Nanobody swaps against a Shewanellaceae recombinase

A tryptophan in a target loop is the landmark of this site on a Shewanellaceae recombinase. Nearby helices add more aromatic side chains and a mix of acidic and basic ones. The binder is a 113-residue nanobody. All structures and outcomes here are computed by a prediction model rather than measured, so real binding may differ.

Target sequence, possibly a single domain: MIEEELTEQQLENLKEENDSLLKEFEEWLLATGLKQTTVNTHVSNVEFFVNDYLLAYDGVRPEDGIDEISYFMGSWFIRKALWASIGSLKSNAASFKKFYTFLYEKGLIGSEDLETLKQTIKLGMTDWLDELEDCDSLSDDFF

Starting nanobody: DVQLVESGGGLVQPGGSLRLSCAASESSISLYAMAWYRQGPGEQRELVAVILTSGSTEYADSVKGRFTISRDNAKNMVYLLMSNLRPEDTAVYYCNRFGGTPWGQGTQVTVSS

Numbering runs sequentially along each chain, not by an antibody scheme. Every swap is in the binder, and each mutant is compared with the parent sequence, the best design up to that point.

1. Problem: Should Ser28→Asn/Thr53→Pro be considered a predicted gain-of-binding variant? Solution: No, it is expected to lose a great deal of binding, and no reliable pose emerges. In the parent sequence, the backbone of CDR1 Ser28 hydrogen-bonds to target Glu8, while CDR2 Thr53 lies against target Asp52 and bonds to it through both backbone and side chain. Proline has neither a backbone NH nor a hydroxyl, so losing that grip is a plausible cause.

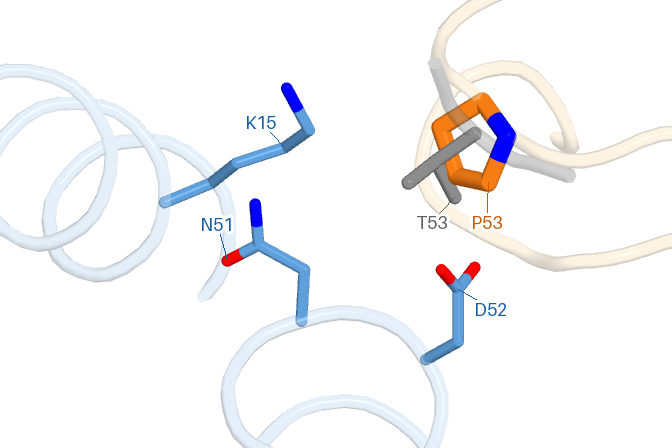
Thr53→Pro, laid onto the parent's pose near target Lys15, Asn51 and Asp52, with the old side chain gray, the new one orange and target residues blue. These views use one predicted model apiece and draw its polar contacts as dashes; some don't hold up in repeat predictions, and the text doesn't count them.

2. Problem: Does the model have the binder attaching better after Leu52→Met/Phe98→Glu? Solution: No, it is predicted to attach far less well, with no trustworthy placement. Binder Leu52, in CDR2, normally rests on target Phe48 and Trp83. Phe98, in CDR3, nestles against target Phe48, Trp76 and Lys80, and its backbone bonds to target Tyr57. A carboxylate is probably costly among these rings, though the methionine may share the blame.

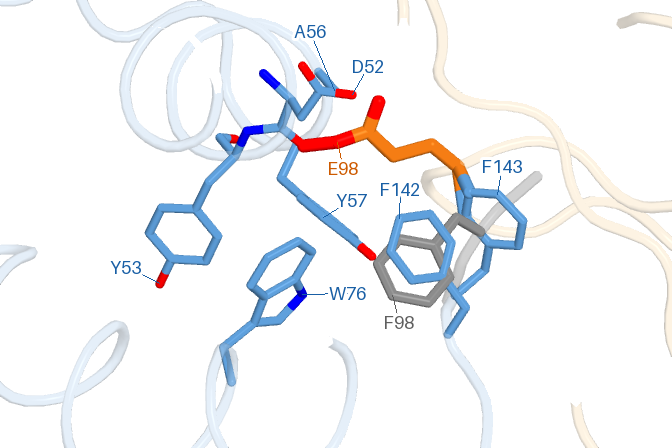
Phe98→Glu, with target residues including Asp52, Tyr57, Trp76 and Phe142.

3. Problem: Does Ser27→Asn/Tyr59→Thr improve predicted binding? Solution: No, it is roughly neutral, and the parent sequence stays. Position 27 in CDR1 only grazes target Glu8, and position 59 in CDR2 only grazes target Leu82, both before and after. Such peripheral residues seem to have little to gain or lose from these swaps.

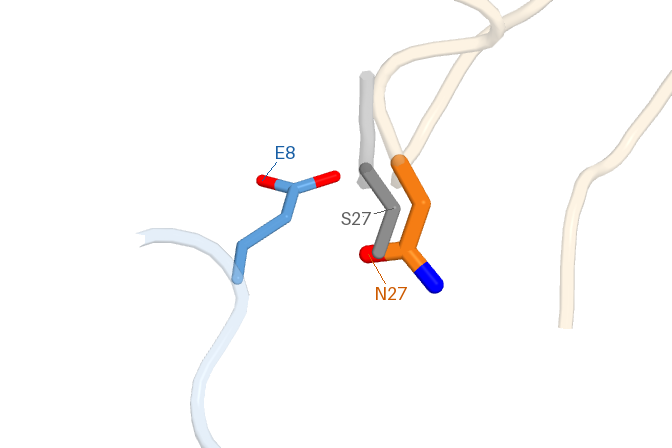
Ser27→Asn beside target Glu8.

4. Problem: How does Ser28→Asn/Glu58→Met look for binding? Solution: Promising, as modelled binding improves, and this mutant becomes the parent sequence. Asn28 keeps the backbone bond to target Glu8 and adds a hydrogen bond to target Glu12. In CDR2, Glu58 lay against target Leu82 and Trp83, whereas Met58 rests on Trp83 alone but brings no charge to that greasy surface. Either swap could help. Asn28 is evidently tolerable, which points to proline as the trouble in mutant 1.

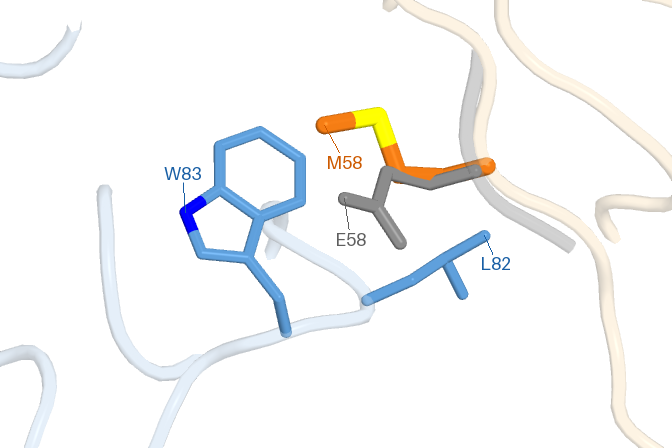
Glu58→Met beside target Leu82 and Trp83.

5. Problem: Is any binding benefit expected from Ser27→Gly/Leu31→Trp? Solution: None. The pair is a severe predicted liability and yields no dependable pose. Ser27 only brushes target Glu8, but its CDR1 neighbour Leu31 fits against Leu11, Glu12 and Lys15 on a target helix. Tryptophan may be too bulky for that spot, and glycine may also loosen the loop.

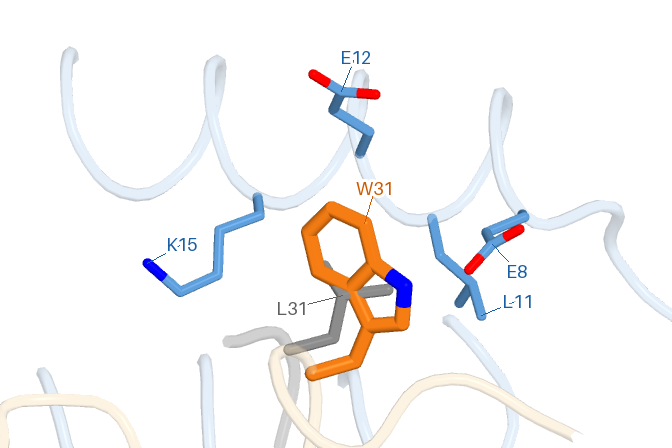
Leu31→Trp, with target Glu8, Leu11, Glu12 and Lys15.

6. Problem: Does Leu52→Phe/Tyr59→Ile count as a computed gain of binding? Solution: No, it is a large computed loss, and the model cannot place the binder with confidence. In this parent sequence, binder Leu52 sits against target Phe48 and Asp52, while Tyr59 hardly reaches target Leu82. Since position 59 has already accepted threonine, the likelier problem is a rigid ring where leucine fitted.

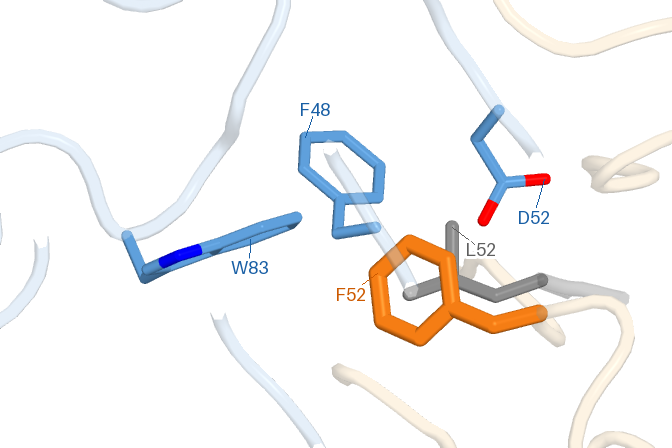
Leu52→Phe, with target Phe48, Asp52 and Trp83.

7. Problem: After Asn28→Lys/Gly99→Thr, is the binder predicted to attach better than before? Solution: Yes, far better in the model, and both swaps are carried forward. Lys28 retains the backbone bond to target Glu8, lies along that residue, and replaces the hydrogen bond to target Glu12 with a salt bridge. In CDR3, Gly99 scarcely met target Tyr57, but Thr99 leans on it and makes a backbone bond to it. The backbone of binder Phe98 switches from Tyr57 to target Lys80, and binder Ser27 gains a hydrogen bond to Glu8. Both loops appear better seated, so neither swap can claim the gain alone.

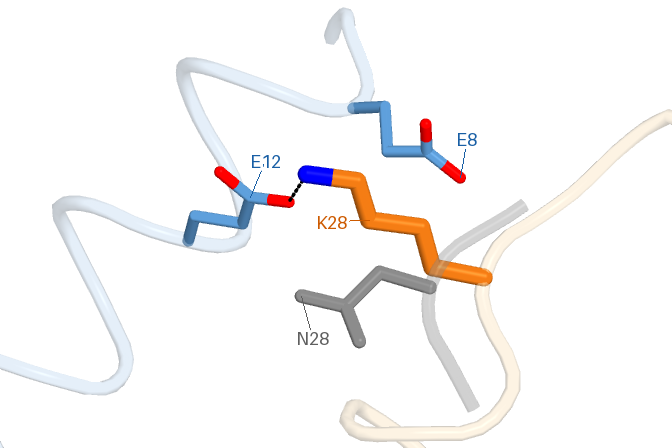
Asn28→Lys beside target Glu8 and Glu12.

8. Problem: Does Lys28→Tyr/Ser30→Glu improve binding in the model? Solution: No, it makes predicted binding worse. Tyr28 still touches target Glu8 but gives up the backbone bond to it and the salt bridge to target Glu12. Ser30, also in CDR1, just skimmed target Lys15, whereas Glu30 puts a negative charge close to Glu12. Lost polar contacts and repulsion from this acidic helix probably act together.

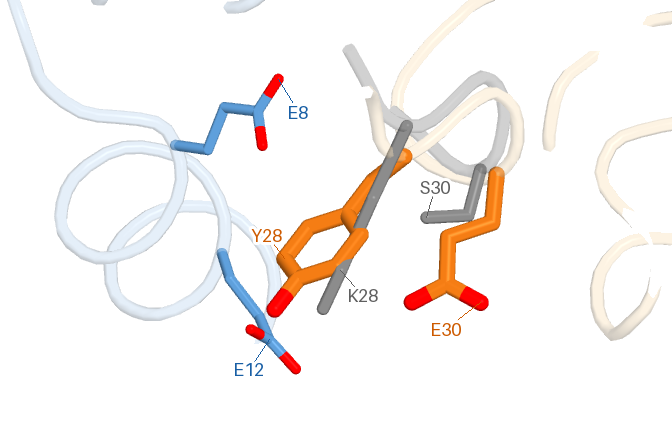
Lys28→Tyr/Ser30→Glu, with target Glu8 and Glu12.

9. Problem: What is the outlook for binding with Ser54→Lys/Phe98→Leu? Solution: Poor, as computed binding deteriorates. Ser54 in CDR2 was only fringing target Glu47, while Lys54 lies against it and hydrogen-bonds to target Ser44. Leu98 preserves the phenylalanine's contacts with target Phe48, Trp76 and Lys80. Binder Tyr37 and Leu47 also gain contacts with Lys80, and binder Val50 with target Leu82. These added contacts do not explain the decline.

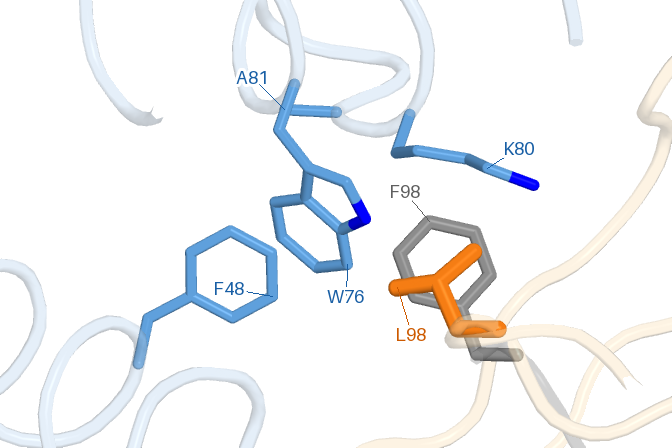
Phe98→Leu, with target Phe48, Trp76, Lys80 and Ala81.

10. Problem: Is there any predicted binding benefit from Val50→Thr/Ser54→Tyr? Solution: None. The model finds the pair a serious liability and settles on no credible pose. Both CDR2 residues are marginal in the parent sequence, Val50 near target Leu82 and Ser54 near target Glu47, so lost contacts explain little. Tyrosine may crowd the edge of the site, or the more polar threonine may unsettle the binder's own packing.

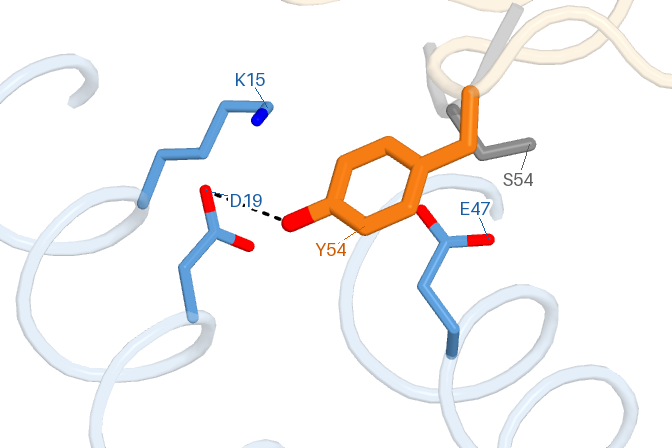
Ser54→Tyr, with target Lys15, Asp19 and Glu47.

11. Problem: Should Tyr32→His/Leu52→Ile be classed as gaining binding in the prediction? Solution: No, it is expected to lose binding. Tyr32 in CDR1 rests on target Ala56, which the smaller histidine hardly reaches. Binder Ile52 keeps leucine's contacts with target Phe48 and Asp52, but binder Phe98 comes away from Phe48. The shorter ring or isoleucine's different branching may disturb the fit across this patch.

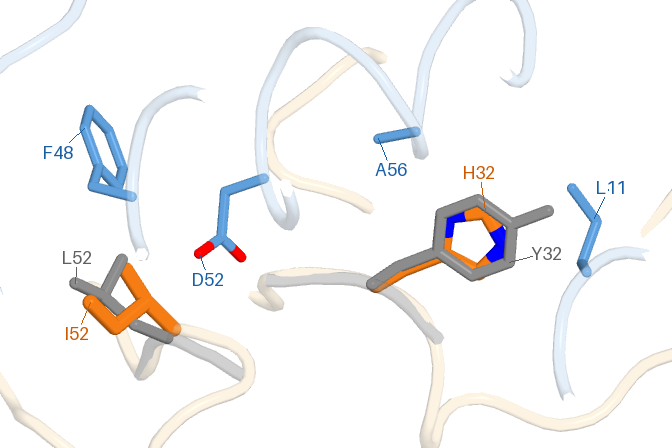
Tyr32→His/Leu52→Ile, with target Leu11, Phe48, Asp52 and Ala56.

12. Problem: With Met58→His/Phe98→Leu, is the binder expected to attach better? Solution: Yes, modelled attachment improves, and this is the new parent sequence. His58 covers target Leu82 as well as Trp83, where methionine met only the tryptophan. Leu98 again holds its place against target Phe48, Trp76 and Lys80. Framework Tyr37 gains a hydrogen bond to Lys80, and binder Leu52 trades target Asp52 for Trp83. Leu98 also appeared in mutant 9, so the contrast suggests that His58 helps, Lys54 hurts, or both.

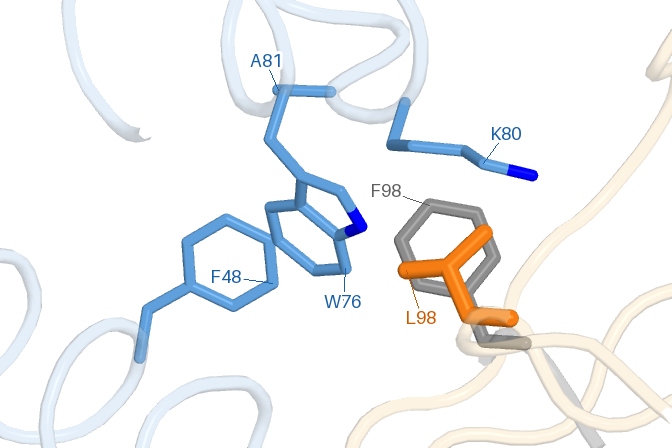
Phe98→Leu among target Phe48, Trp76, Lys80 and Ala81.

13. Problem: Does Leu31→Lys/Tyr59→Met strengthen computed binding? Solution: No, predicted binding gets worse. Lys31 forms a salt bridge with target Glu12 and still lies against Glu12 and Lys15, but it lets go of target Leu11. Binder Ser27 loses its bond to target Glu8. Met59, like the tyrosine, only grazes target Leu82, which binder Val50 now contacts. The new charge pair apparently does not repay the loss of leucine's nonpolar fit.

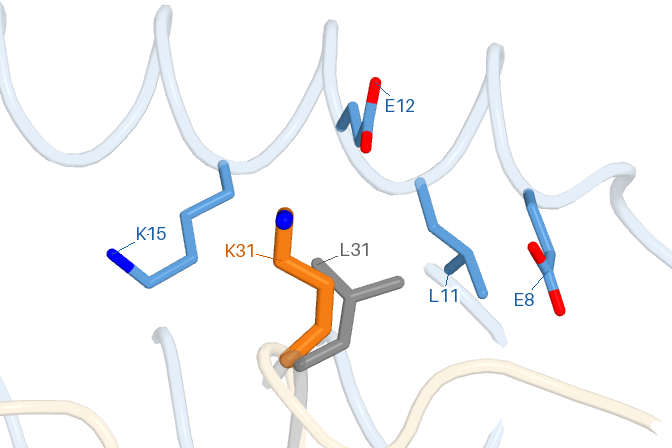
Leu31→Lys, with target Glu8, Leu11, Glu12 and Lys15.

14. Problem: How does Tyr32→Leu/Leu98→Asn look for binding? Solution: Very poor, with modelled binding falling sharply. Leu32 leaves target Ala56 and finds no lasting partner. Asn98 gives up leucine's close fit and backbone bond, merely brushing target Tyr57, Trp76, Lys80 and Phe142. Binder Ser27, Tyr37 and Thr99 lose their hydrogen bonds too. Together with mutant 2, this suggests that position 98 needs a hydrophobic side chain, although the loss of Tyr32 may contribute.

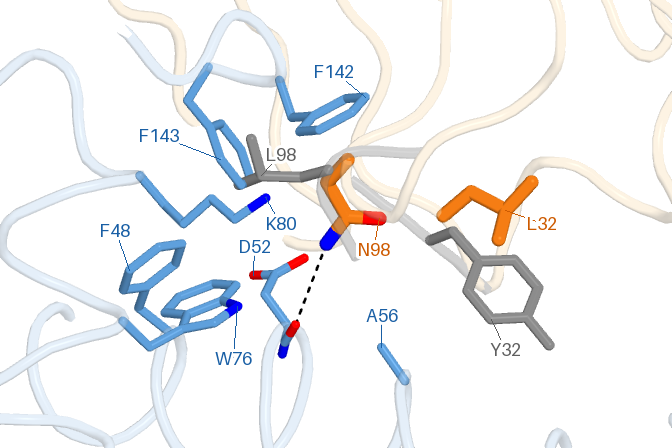
Tyr32→Leu/Leu98→Asn, with target residues including Phe48, Ala56, Trp76, Lys80 and Phe142.

15. Problem: Does the model see any binding benefit from Leu52→Lys/Ser54→Arg? Solution: None, and the predicted penalty is heavy. Lys52 keeps leucine's contacts with target Phe48 and Trp83 and adds a hydrogen bond to target Ser44. Arg54 reaches target Leu22 and Glu47, where serine made almost no contact. Binder Thr53 gains a bond to Glu47 and binder Val50 meets target Leu82, but Tyr37 loses its bond to target Lys80. The contacts alone do not account for so large a drop, though partly burying a charge beside aromatic rings may be costly.

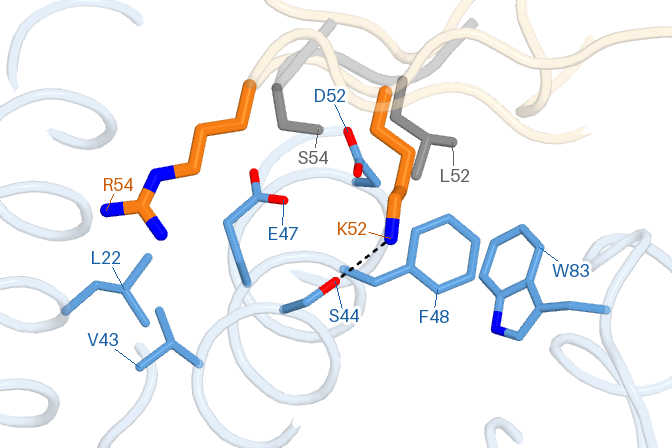
Leu52→Lys/Ser54→Arg, with target residues including Leu22, Ser44, Glu47, Phe48 and Trp83.

16. Problem: Is Lys28→Leu/Tyr59→Phe a gain-of-binding variant by prediction? Solution: No, computed binding is about the same, and the parent sequence is kept. Leu28 loses the salt bridge to target Glu12 but still lies along target Glu8 and keeps the backbone bond to it. Phe59 remains at the fringe of target Leu82, and binder Val50 gains contact there. The salt bridge thus seems dispensable in this setting, and the hold on Glu8 may matter more.

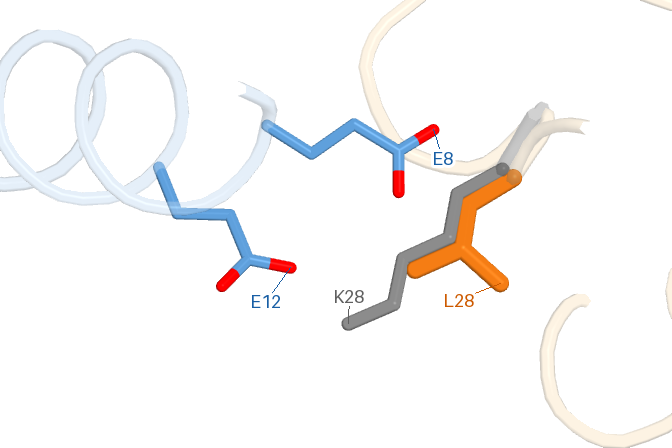
Lys28→Leu beside target Glu8 and Glu12.

The best design overall is mutant 12, which differs from the start by Ser28→Lys/Glu58→His/Phe98→Leu/Gly99→Thr. It is predicted to bind far better than the starting nanobody, with a confidently modelled interface.

Final sequence: DVQLVESGGGLVQPGGSLRLSCAASESKISLYAMAWYRQGPGEQRELVAVILTSGSTHYADSVKGRFTISRDNAKNMVYLLMSNLRPEDTAVYYCNRLTGTPWGQGTQVTVSS

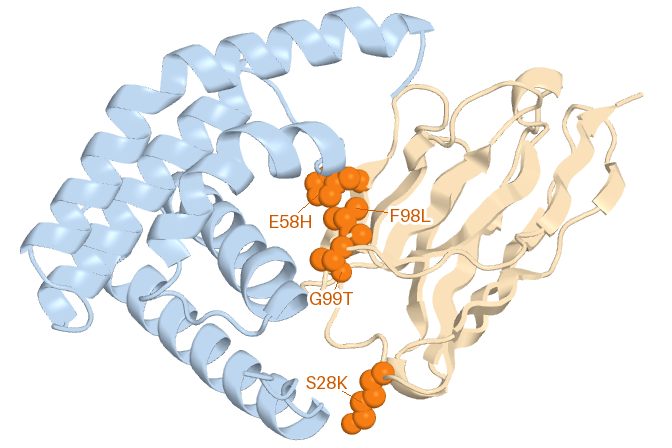
The whole final complex, with the target pale blue, the binder pale orange and the side chains that differ from the start as orange spheres.

What does this target want from a binder? Because swaps came in pairs, preferences at single positions are inferences. At the centre, the predictions favor hydrophobic side chains: leucine or phenylalanine at binder position 98 against target Phe48, Trp76 and Lys80, and leucine at 52 against target Phe48 and Trp83. Around these, they favor His58 on target Leu82 and Trp83, Thr99 on target Tyr57, and Thr53 hydrogen-bonded to target Asp52. The framework lends support through Tyr37, Gln44 and Leu47, which between them meet target Lys80, Leu82 and Phe142.

In CDR1, the predictions favor Leu31 on target Leu11, Glu12 and Lys15, Tyr32 on target Ala56, and a residue at 28, such as lysine or leucine, that lies along target Glu8 and preserves the backbone bond. They disfavor proline at 53, polar or acidic residues at 98, an acid at 30, tryptophan or lysine at 31, and smaller residues at 32. Every mutant that replaces Leu52 or enlarges Ser54 is also predicted to bind less well, even when it adds contacts.